A helical minibinder against a FeoA-like domain

The starting design was a minibinder of 94 residues that rested its second and third helices against a ferrous iron transporter FeoA-like domain-containing protein from Planctomycetota. All structures and outcomes here were computed rather than measured, with each effect judged by how the predicted interfaces scored against one another.

Target sequence: MVSSTKPLSHIKDGEKVKFVSVEAGRGLKNLLAAMGLVPNTEFSVVKNGGHGPMILAVKHSRLALGRVMATKIMVTKCLHSTLAKGA

Starting binder sequence: SKKERVKAFKEILDLVKKIKKDLKKASKSKSPEEKGKLYNKIDRYTIDIAALDPDPPDEMEKALGALLANYAMEEAAKIVEKVAKKELKEAKNQ

In silico complex, binder last:
């Protein structure tokens, strides 16, 4: 299913997403880029729950990100494809 | 404008004071829930600082990134404060 854009804070553990945009000025966008979060980057949510920040898997690294920041980052869910079976 | 820059850096310094206060509370807490709530407050303050100065010097940019990544946060907060005080002084003298 092609998903709509939604806040990163709403993405559950284990889900893979694509970075769409962030509601922020140039400075915060540059900070996120330095952390590996740029438009079209795919990453996974390792942990979104409990008492701490969100934990993301970005490429080969883990990133802790506060929940308030996560409400400002917009993503789309990456849904697995069954094309390998049908191709 | 000069007036807007002076106001922005005064607000940044107020936010840094809040960050330092909440970091101290978090360092003393044994509750993961309380630590999480404090880090959320610090995240909010950090985002507000970035909005107030969207084009900061490299040193400040790196310190704000460290705060967002929950890394070396006490040192990062001191750097943000140092840079903000310098920028405020310069803005008043322009």
């Amino acid at each position: 299913m092609v998903s709509s854009t939604k806040p990163l804070s709403h993405i559950k553990d284990g889900e893979k997403v694509k970075f769409v945009s962030v509601e922020a000025g140039r400075g915060l966008k540059n900070l996120l880029a330095a952390m590996g979060l740029v438009p079209n980057t795919e990453f996974s949510v390792v942990k979104n729950g409990g008492h701490g920040p969100m934990i993301l898997a970005v490429k080969h690294s883990r990133l802790a990100l506060g929940r308030v920041m996560a409400t400002k980052i917009m993503v789309t869910k990456c849904l697995h494809s069954t094309l390998a079976k049908g191709a | 404008s000069k007036k807007e820059r002076v106001k922005a850096f005064k607000e940044i310094l107020d936010l840094v004071k809040k960050i330092k206060k909440d970091l101290k509370k978090a360092s003393k807490s044994k509750s993961p829930e309380e630590k999480g709530k404090l880090y959320n407050k610090i995240d909010r303050y950090t985002i507000d600082i970035a909005a107030l100065d969207p084009d900061p010097p490299d040193e400040m940019e790196k310190a704000l990134g460290a705060l967002l990544a929950n890394y070396a946060m006490e040192e990062a907060a001191k750097i943000v404060e140092k840079v903000a005080k310098k920028e405020l002084k310069e803005a008043k003298n322009q």

On the binder's second helix, P32 and E33 lay against the target's loop residue H51. Farther along, D43 met target G66 and hydrogen-bonded to the backbone of M69, R44 leaned on target V68, and I47 nestled among target L28, V68, M69 and K72. From the third helix, E61, L64 and L68 gathered around target L31, with L68 also reaching M35. Each round made one mutation in the parent, the best binder up to that point.

In round 1, I47E gave a design that was inferior to the parent by the score. The isoleucine had occupied a largely nonpolar patch formed by target L28, V68, M69 and K72, whereas the glutamate variant could not be placed reliably. The cost of stripping water from a carboxylate probably outweighed any attraction to the lysine.

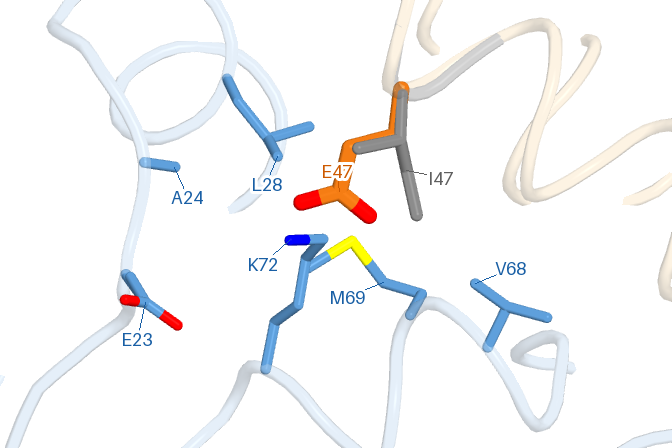
I47E laid onto the parent's pose, with the old side chain in gray, the new one in orange, and target residues including L28, V68, M69 and K72 in blue. These views use one predicted model apiece and draw its polar contacts as dashes; the text goes by what most predictions agree on, which may be fewer bonds.

Round 2 tried D43R, which was expected to be a much weaker binder. The aspartate had lain against target G66 and bonded to the backbone of M69, and no dependable arrangement emerged without it. A short carboxylate is well suited to accepting a hydrogen bond from a main chain, a role that the long, positively charged arginine was unlikely to fill.

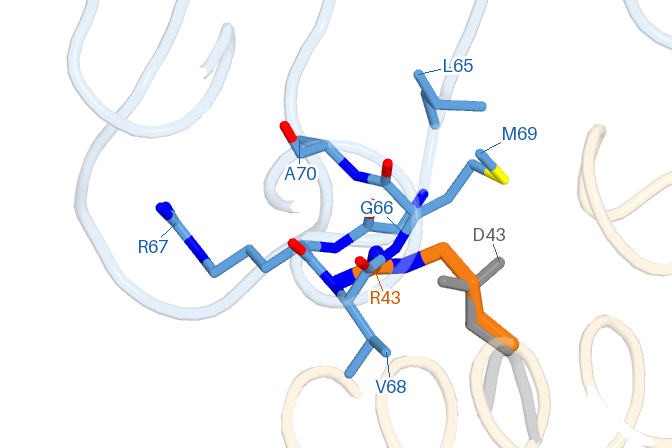
D43R overlaid on the parent's pose, beside target G66, R67, V68 and M69.

A69D, on the binder's third helix, came out far inferior by the score in round 3. The alanine had only grazed target M35, L63 and A64, and the variant's position on the target was uncertain. All of those neighbors have nonpolar side chains, so a negative charge among them probably found nothing to replace its lost water.

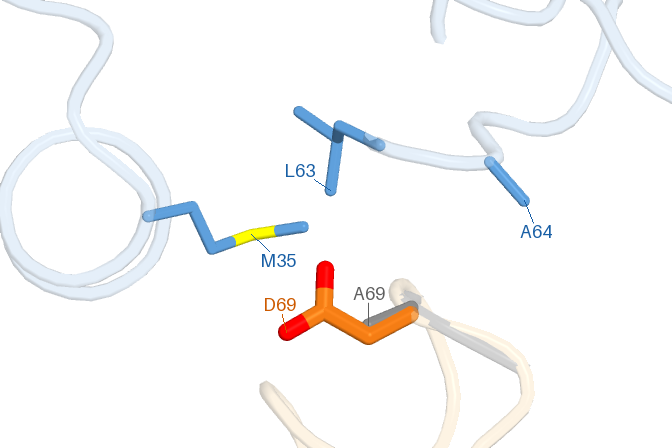
A69D set onto the parent's pose, with target M35, L63 and A64.

Round 4 introduced N40V on the second helix, and the prediction was for a weaker binder. The asparagine had made only glancing contact with target G66, R67 and V68, yet the valine variant lacked a trustworthy pose. Such light contacts explain little, although a polar amide may have suited this margin better than a branched hydrocarbon.

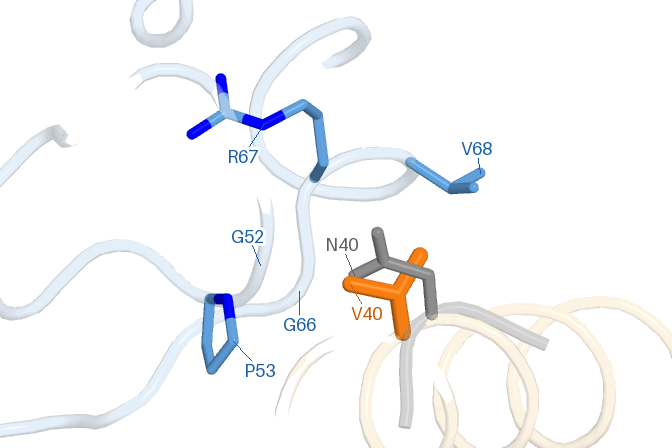
N40V near target P53, G66, R67 and V68.

With D55E in round 5, the score was essentially unchanged. This binder loop residue had just brushed target R26, while the longer glutamate lay against the arginine and formed a salt bridge. Ion pairs exposed to water often contribute little, which may be why the added contact brought no benefit. The mutation was not kept.

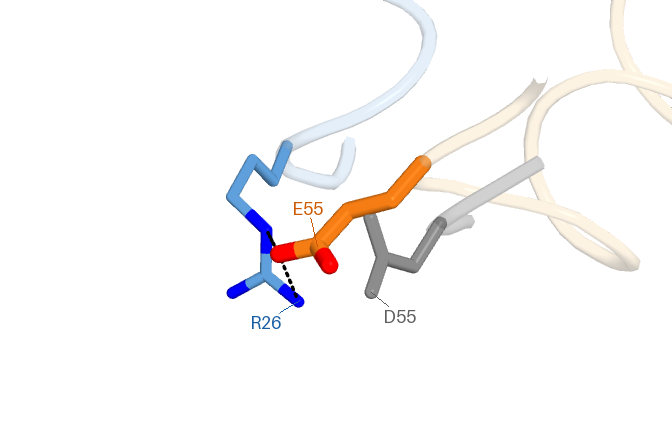
D55E and target R26.

D43F, in round 6, was far inferior to the parent by the score. A phenyl ring cannot reproduce the aspartate's hydrogen bond to the backbone of target M69, and the complex was no longer predicted with confidence. The missing polar group was a likely cause, perhaps compounded by bulk next to target G66.

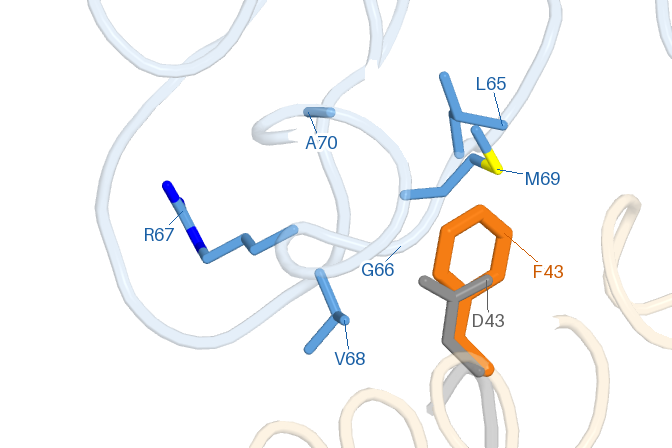
D43F superimposed on the parent's pose, along the target stretch from L65 to A70.

Round 7 made P32S, which was expected to bind about as well as the parent. Proline had rested on target H51, and serine scarcely reached it; elsewhere, binder L68 picked up a contact with target M69. Either the proline contact mattered little or the two changes offset each other. The parent retained its proline.

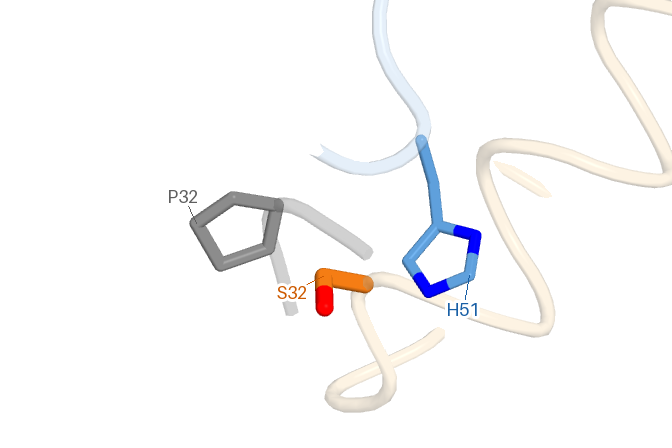
P32S next to target H51.

A much weaker binder was predicted for D43G in round 8. Glycine removed the side chain that had touched target G66 and bonded to the M69 backbone, leaving no well-defined complex. Since glycine cannot crowd anything, excess size alone could not account for the losses at this position. The absent hydrogen bond offered a shared explanation, though glycine may also have loosened the helix.

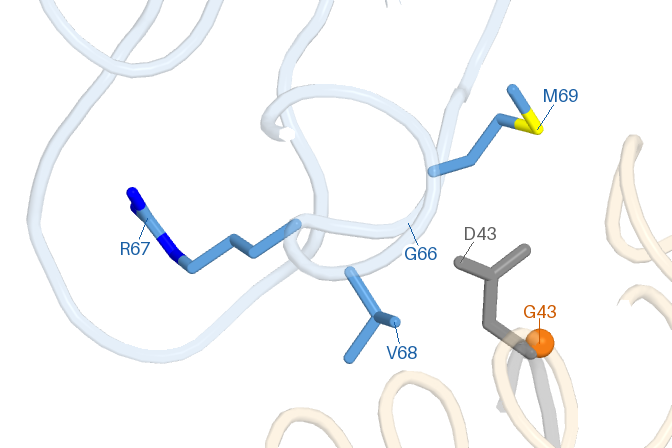
D43G laid onto the parent's pose, opposite target G66, R67, V68 and M69.

Round 9 tested L64W on the third helix, and the result was far inferior by the score. The leucine had sat against target L31, a simple pairing of aliphatic side chains. Tryptophan preserved the hydrophobic character but yielded no reliable placement, suggesting that its broad, rigid ring fitted this space poorly.

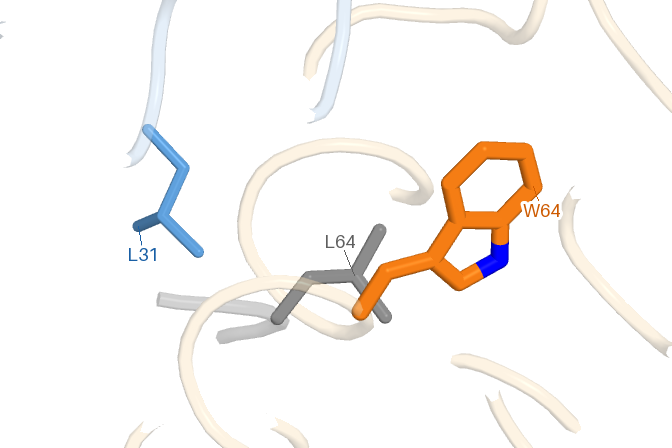
L64W beside target L31.

In round 10, E61D was expected to weaken binding greatly. The glutamate had also rested against target L31, and the aspartate variant could not be confidently positioned. Because the charge was the same, the loss may have reflected the missing methylene group, which offers both reach and nonpolar surface, or aspartate's lower tendency to form a helix.

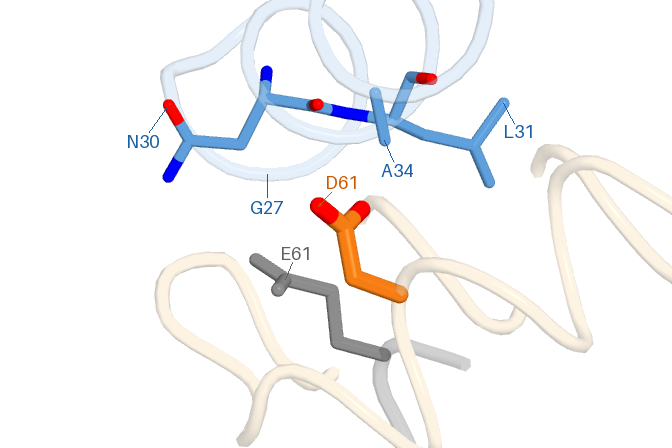
E61D with target G27, N30, L31 and A34.

The score placed N40W below the parent in round 11. Where asparagine had skimmed target G66, R67 and V68, tryptophan gave no pose firm enough to interpret. A small and a large hydrophobic residue had now both lost ground here, hinting that polarity mattered more than the amount of surface on offer.

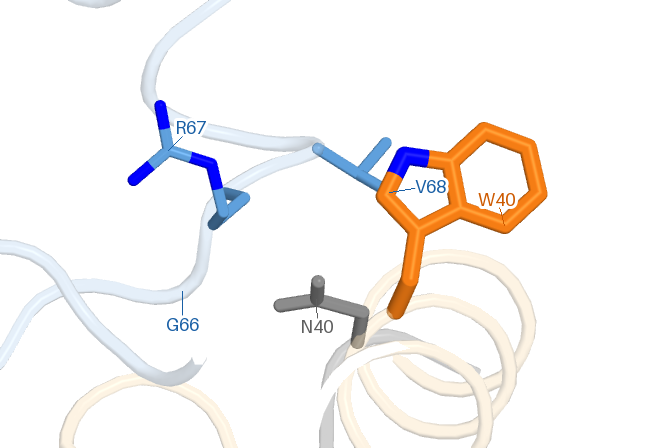
N40W alongside target G66, R67 and V68.

Round 12 brought D55R, and with it an expectation of weaker binding. The aspartate had been in marginal contact with target R26, and the variant's placement was doubtful. Repulsion between two arginines was a plausible reason, consistent with the earlier tolerance of glutamate in this binder loop.

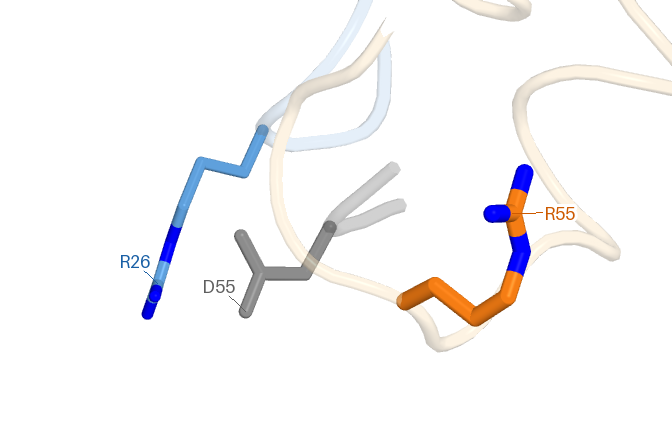
D55R near target R26.

L64S proved inferior by the score in round 13. Serine is small and polar, a poor substitute for leucine against target L31, and no convincing complex was modelled. The penalty was milder than for tryptophan, so this site appeared to prefer a medium aliphatic group and to tolerate too little bulk better than too much.

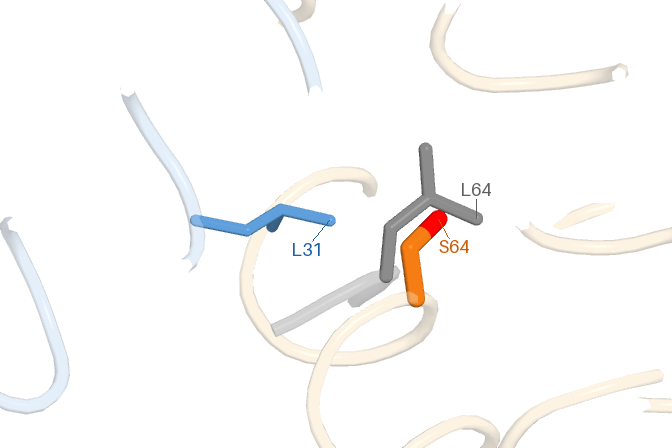
L64S and target L31.

Round 14 examined D43I, for which the expected binding was far weaker than the parent's. Isoleucine has no side-chain acceptor to take over the bond to the backbone of target M69, and the variant had no secure pose. Basic, aromatic, minimal and aliphatic replacements had all fared badly, pointing to a need for the aspartate's particular chemistry beside target G66.

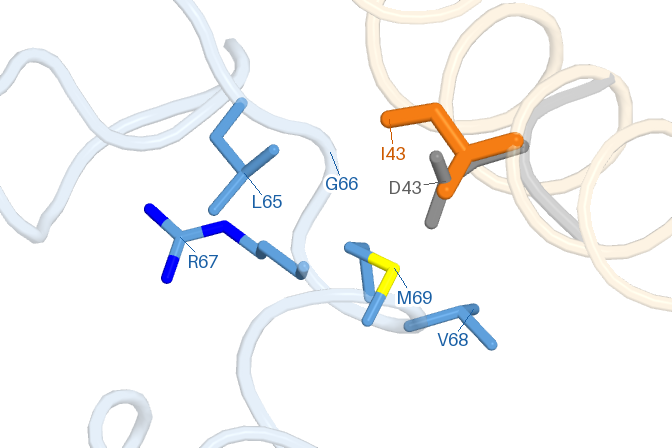
D43I placed on the parent's pose, with target L65, G66, R67, V68 and M69.

In round 15, R44I finished roughly level with the parent by the score. The arginine had leaned on target V68, but the isoleucine met target P53 and A64, and the binder as a whole sat differently. The tie therefore compared two arrangements and did not show that the residues were interchangeable in the original one. The starting design remained the parent.

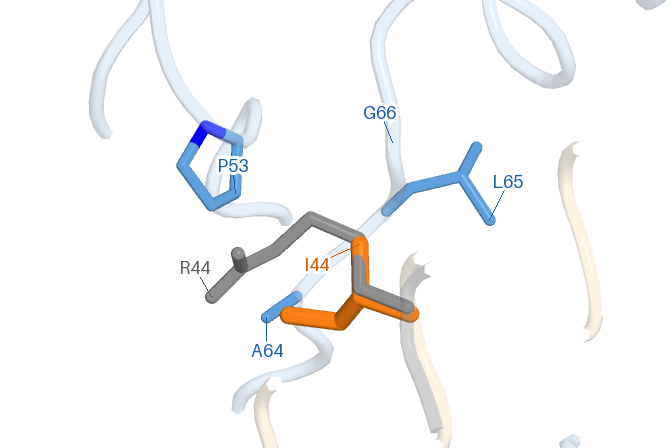
R44I with the old binder laid onto the new pose, near target P53, A64, L65 and G66.

Round 16 tried A69Q, which was expected to be a much stronger binder. Alanine had hardly reached target M35, L63 and A64, whereas glutamine settled against all of them. Its longer side chain probably filled the gap with methylene groups and a neutral amide, avoiding the charge that aspartate had brought to the same patch. The A69Q design became the parent.

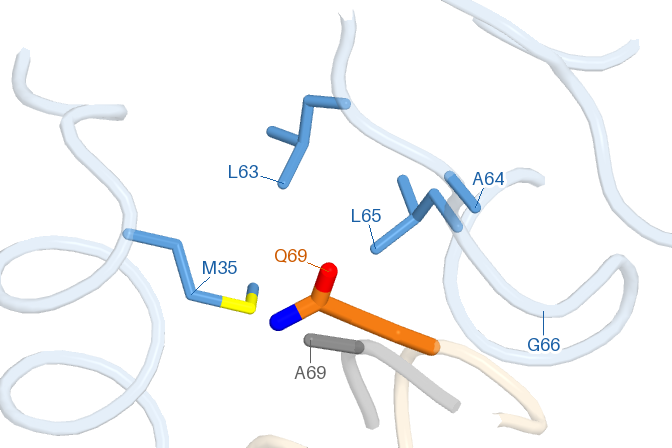
A69Q among target M35, L63, A64, L65 and G66.

Made on that background in round 17, N40L was far inferior by the score. In this parent the asparagine lay directly against target V68, while the leucine variant could not be located with any certainty. Leucine is close to asparagine in size and favors helices, so loss of the amide seemed the likeliest cause, in keeping with the valine and tryptophan results. No specific hydrogen bond was identified to confirm this, and N40 stayed.

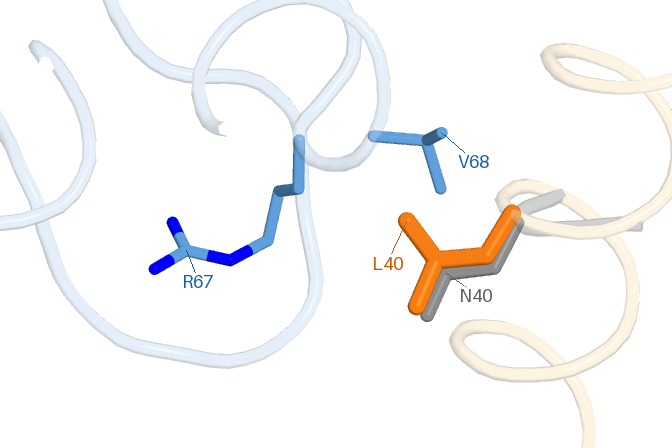
N40L overlaid on the parent's pose, beside target R67 and V68.

In round 18, the loop mutation P54E was superior to the parent by the score. Proline had lightly touched target R26, G27 and N30; glutamate made fuller contact with G27, and binder L68 gained a contact with target M69. Freeing the loop from the proline ring may have let it settle closer, and an acidic group may have suited the neighborhood of target R26. P54E was carried forward together with A69Q.

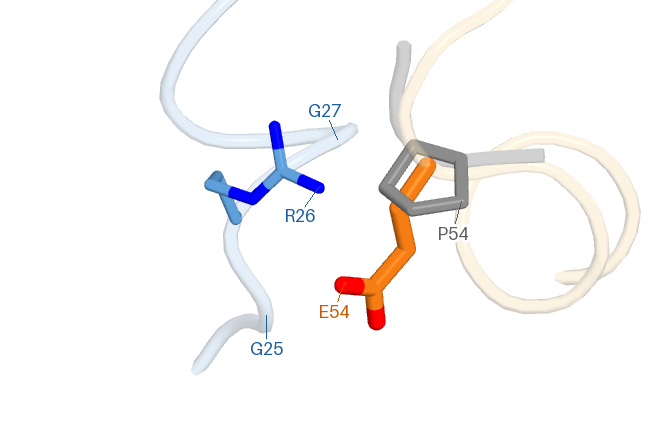
P54E with target G25, R26 and G27.

Round 19 introduced G65I on the third helix, and the prediction was for a stronger binder. Glycine had offered almost nothing to target L31 and M35, while isoleucine pressed against both. Binder L68 lost its contacts with target M35 and M69, but the new hydrophobic packing, perhaps helped by a steadier helix, apparently more than repaid that loss. The mutation was retained.

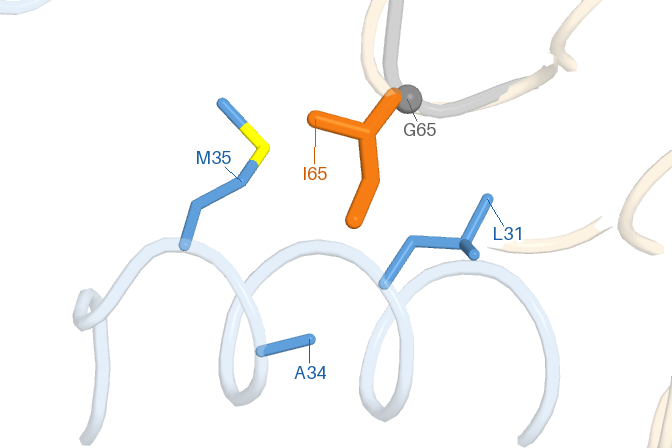
G65I beside target L31, A34 and M35.

The best design overall combined P54E, G65I and A69Q. It was far superior to the starting design by the score, and its interface was predicted with confidence.

Final binder sequence: SKKERVKAFKEILDLVKKIKKDLKKASKSKSPEEKGKLYNKIDRYTIDIAALDEDPPDEMEKALIALLQNYAMEEAAKIVEKVAKKELKEAKNQ

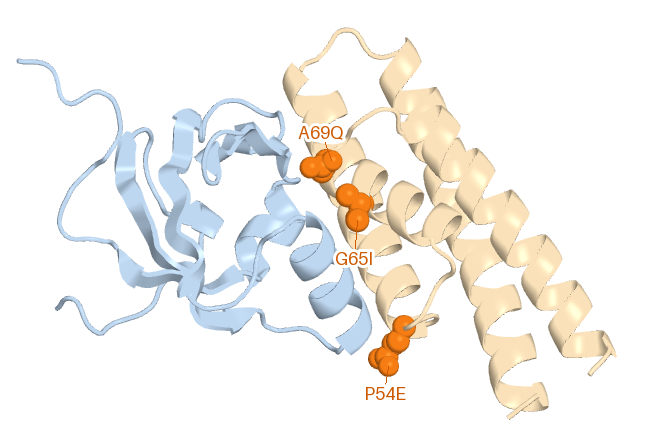
The whole final complex, with the target in pale blue, the binder in pale orange, and the side chains changed by P54E, G65I and A69Q as orange spheres.

Taken together, the predictions favored a binder that covered the target's nonpolar surface while holding a polar anchor against its backbone. That anchor was binder D43, which in the final model lay against target G66 and V68 and hydrogen-bonded to the main chain of R67 and V68. Nearby, binder position 40 favored asparagine over every hydrophobic residue tried, and position 47 favored isoleucine over glutamate against target L28, M69 and K72.

On the third helix, the preferred arrangement surrounded target L31 with a full-length glutamate at binder position 61 and medium aliphatic residues at 64 and 65, alongside the unchanged L68. A long, neutral glutamine at 69 extended the coverage across target M35, L63 and A64. Acidic residues suited binder loop positions 54 and 55 near target R26, although an added salt bridge was not enough to improve the score. Binder positions 32 and 44 each tolerated the one substitution tested, the latter with a change of pose.

The predictions argued against replacing binder D43, putting a carboxylate at 47 or 69, making 40 hydrophobic, shortening E61, moving far from leucine's size at 64, or placing a positive charge at 55. They most favored enlarging the small residues at 65 and 69 into uncharged side chains that could reach the target's hydrophobic surface around M35.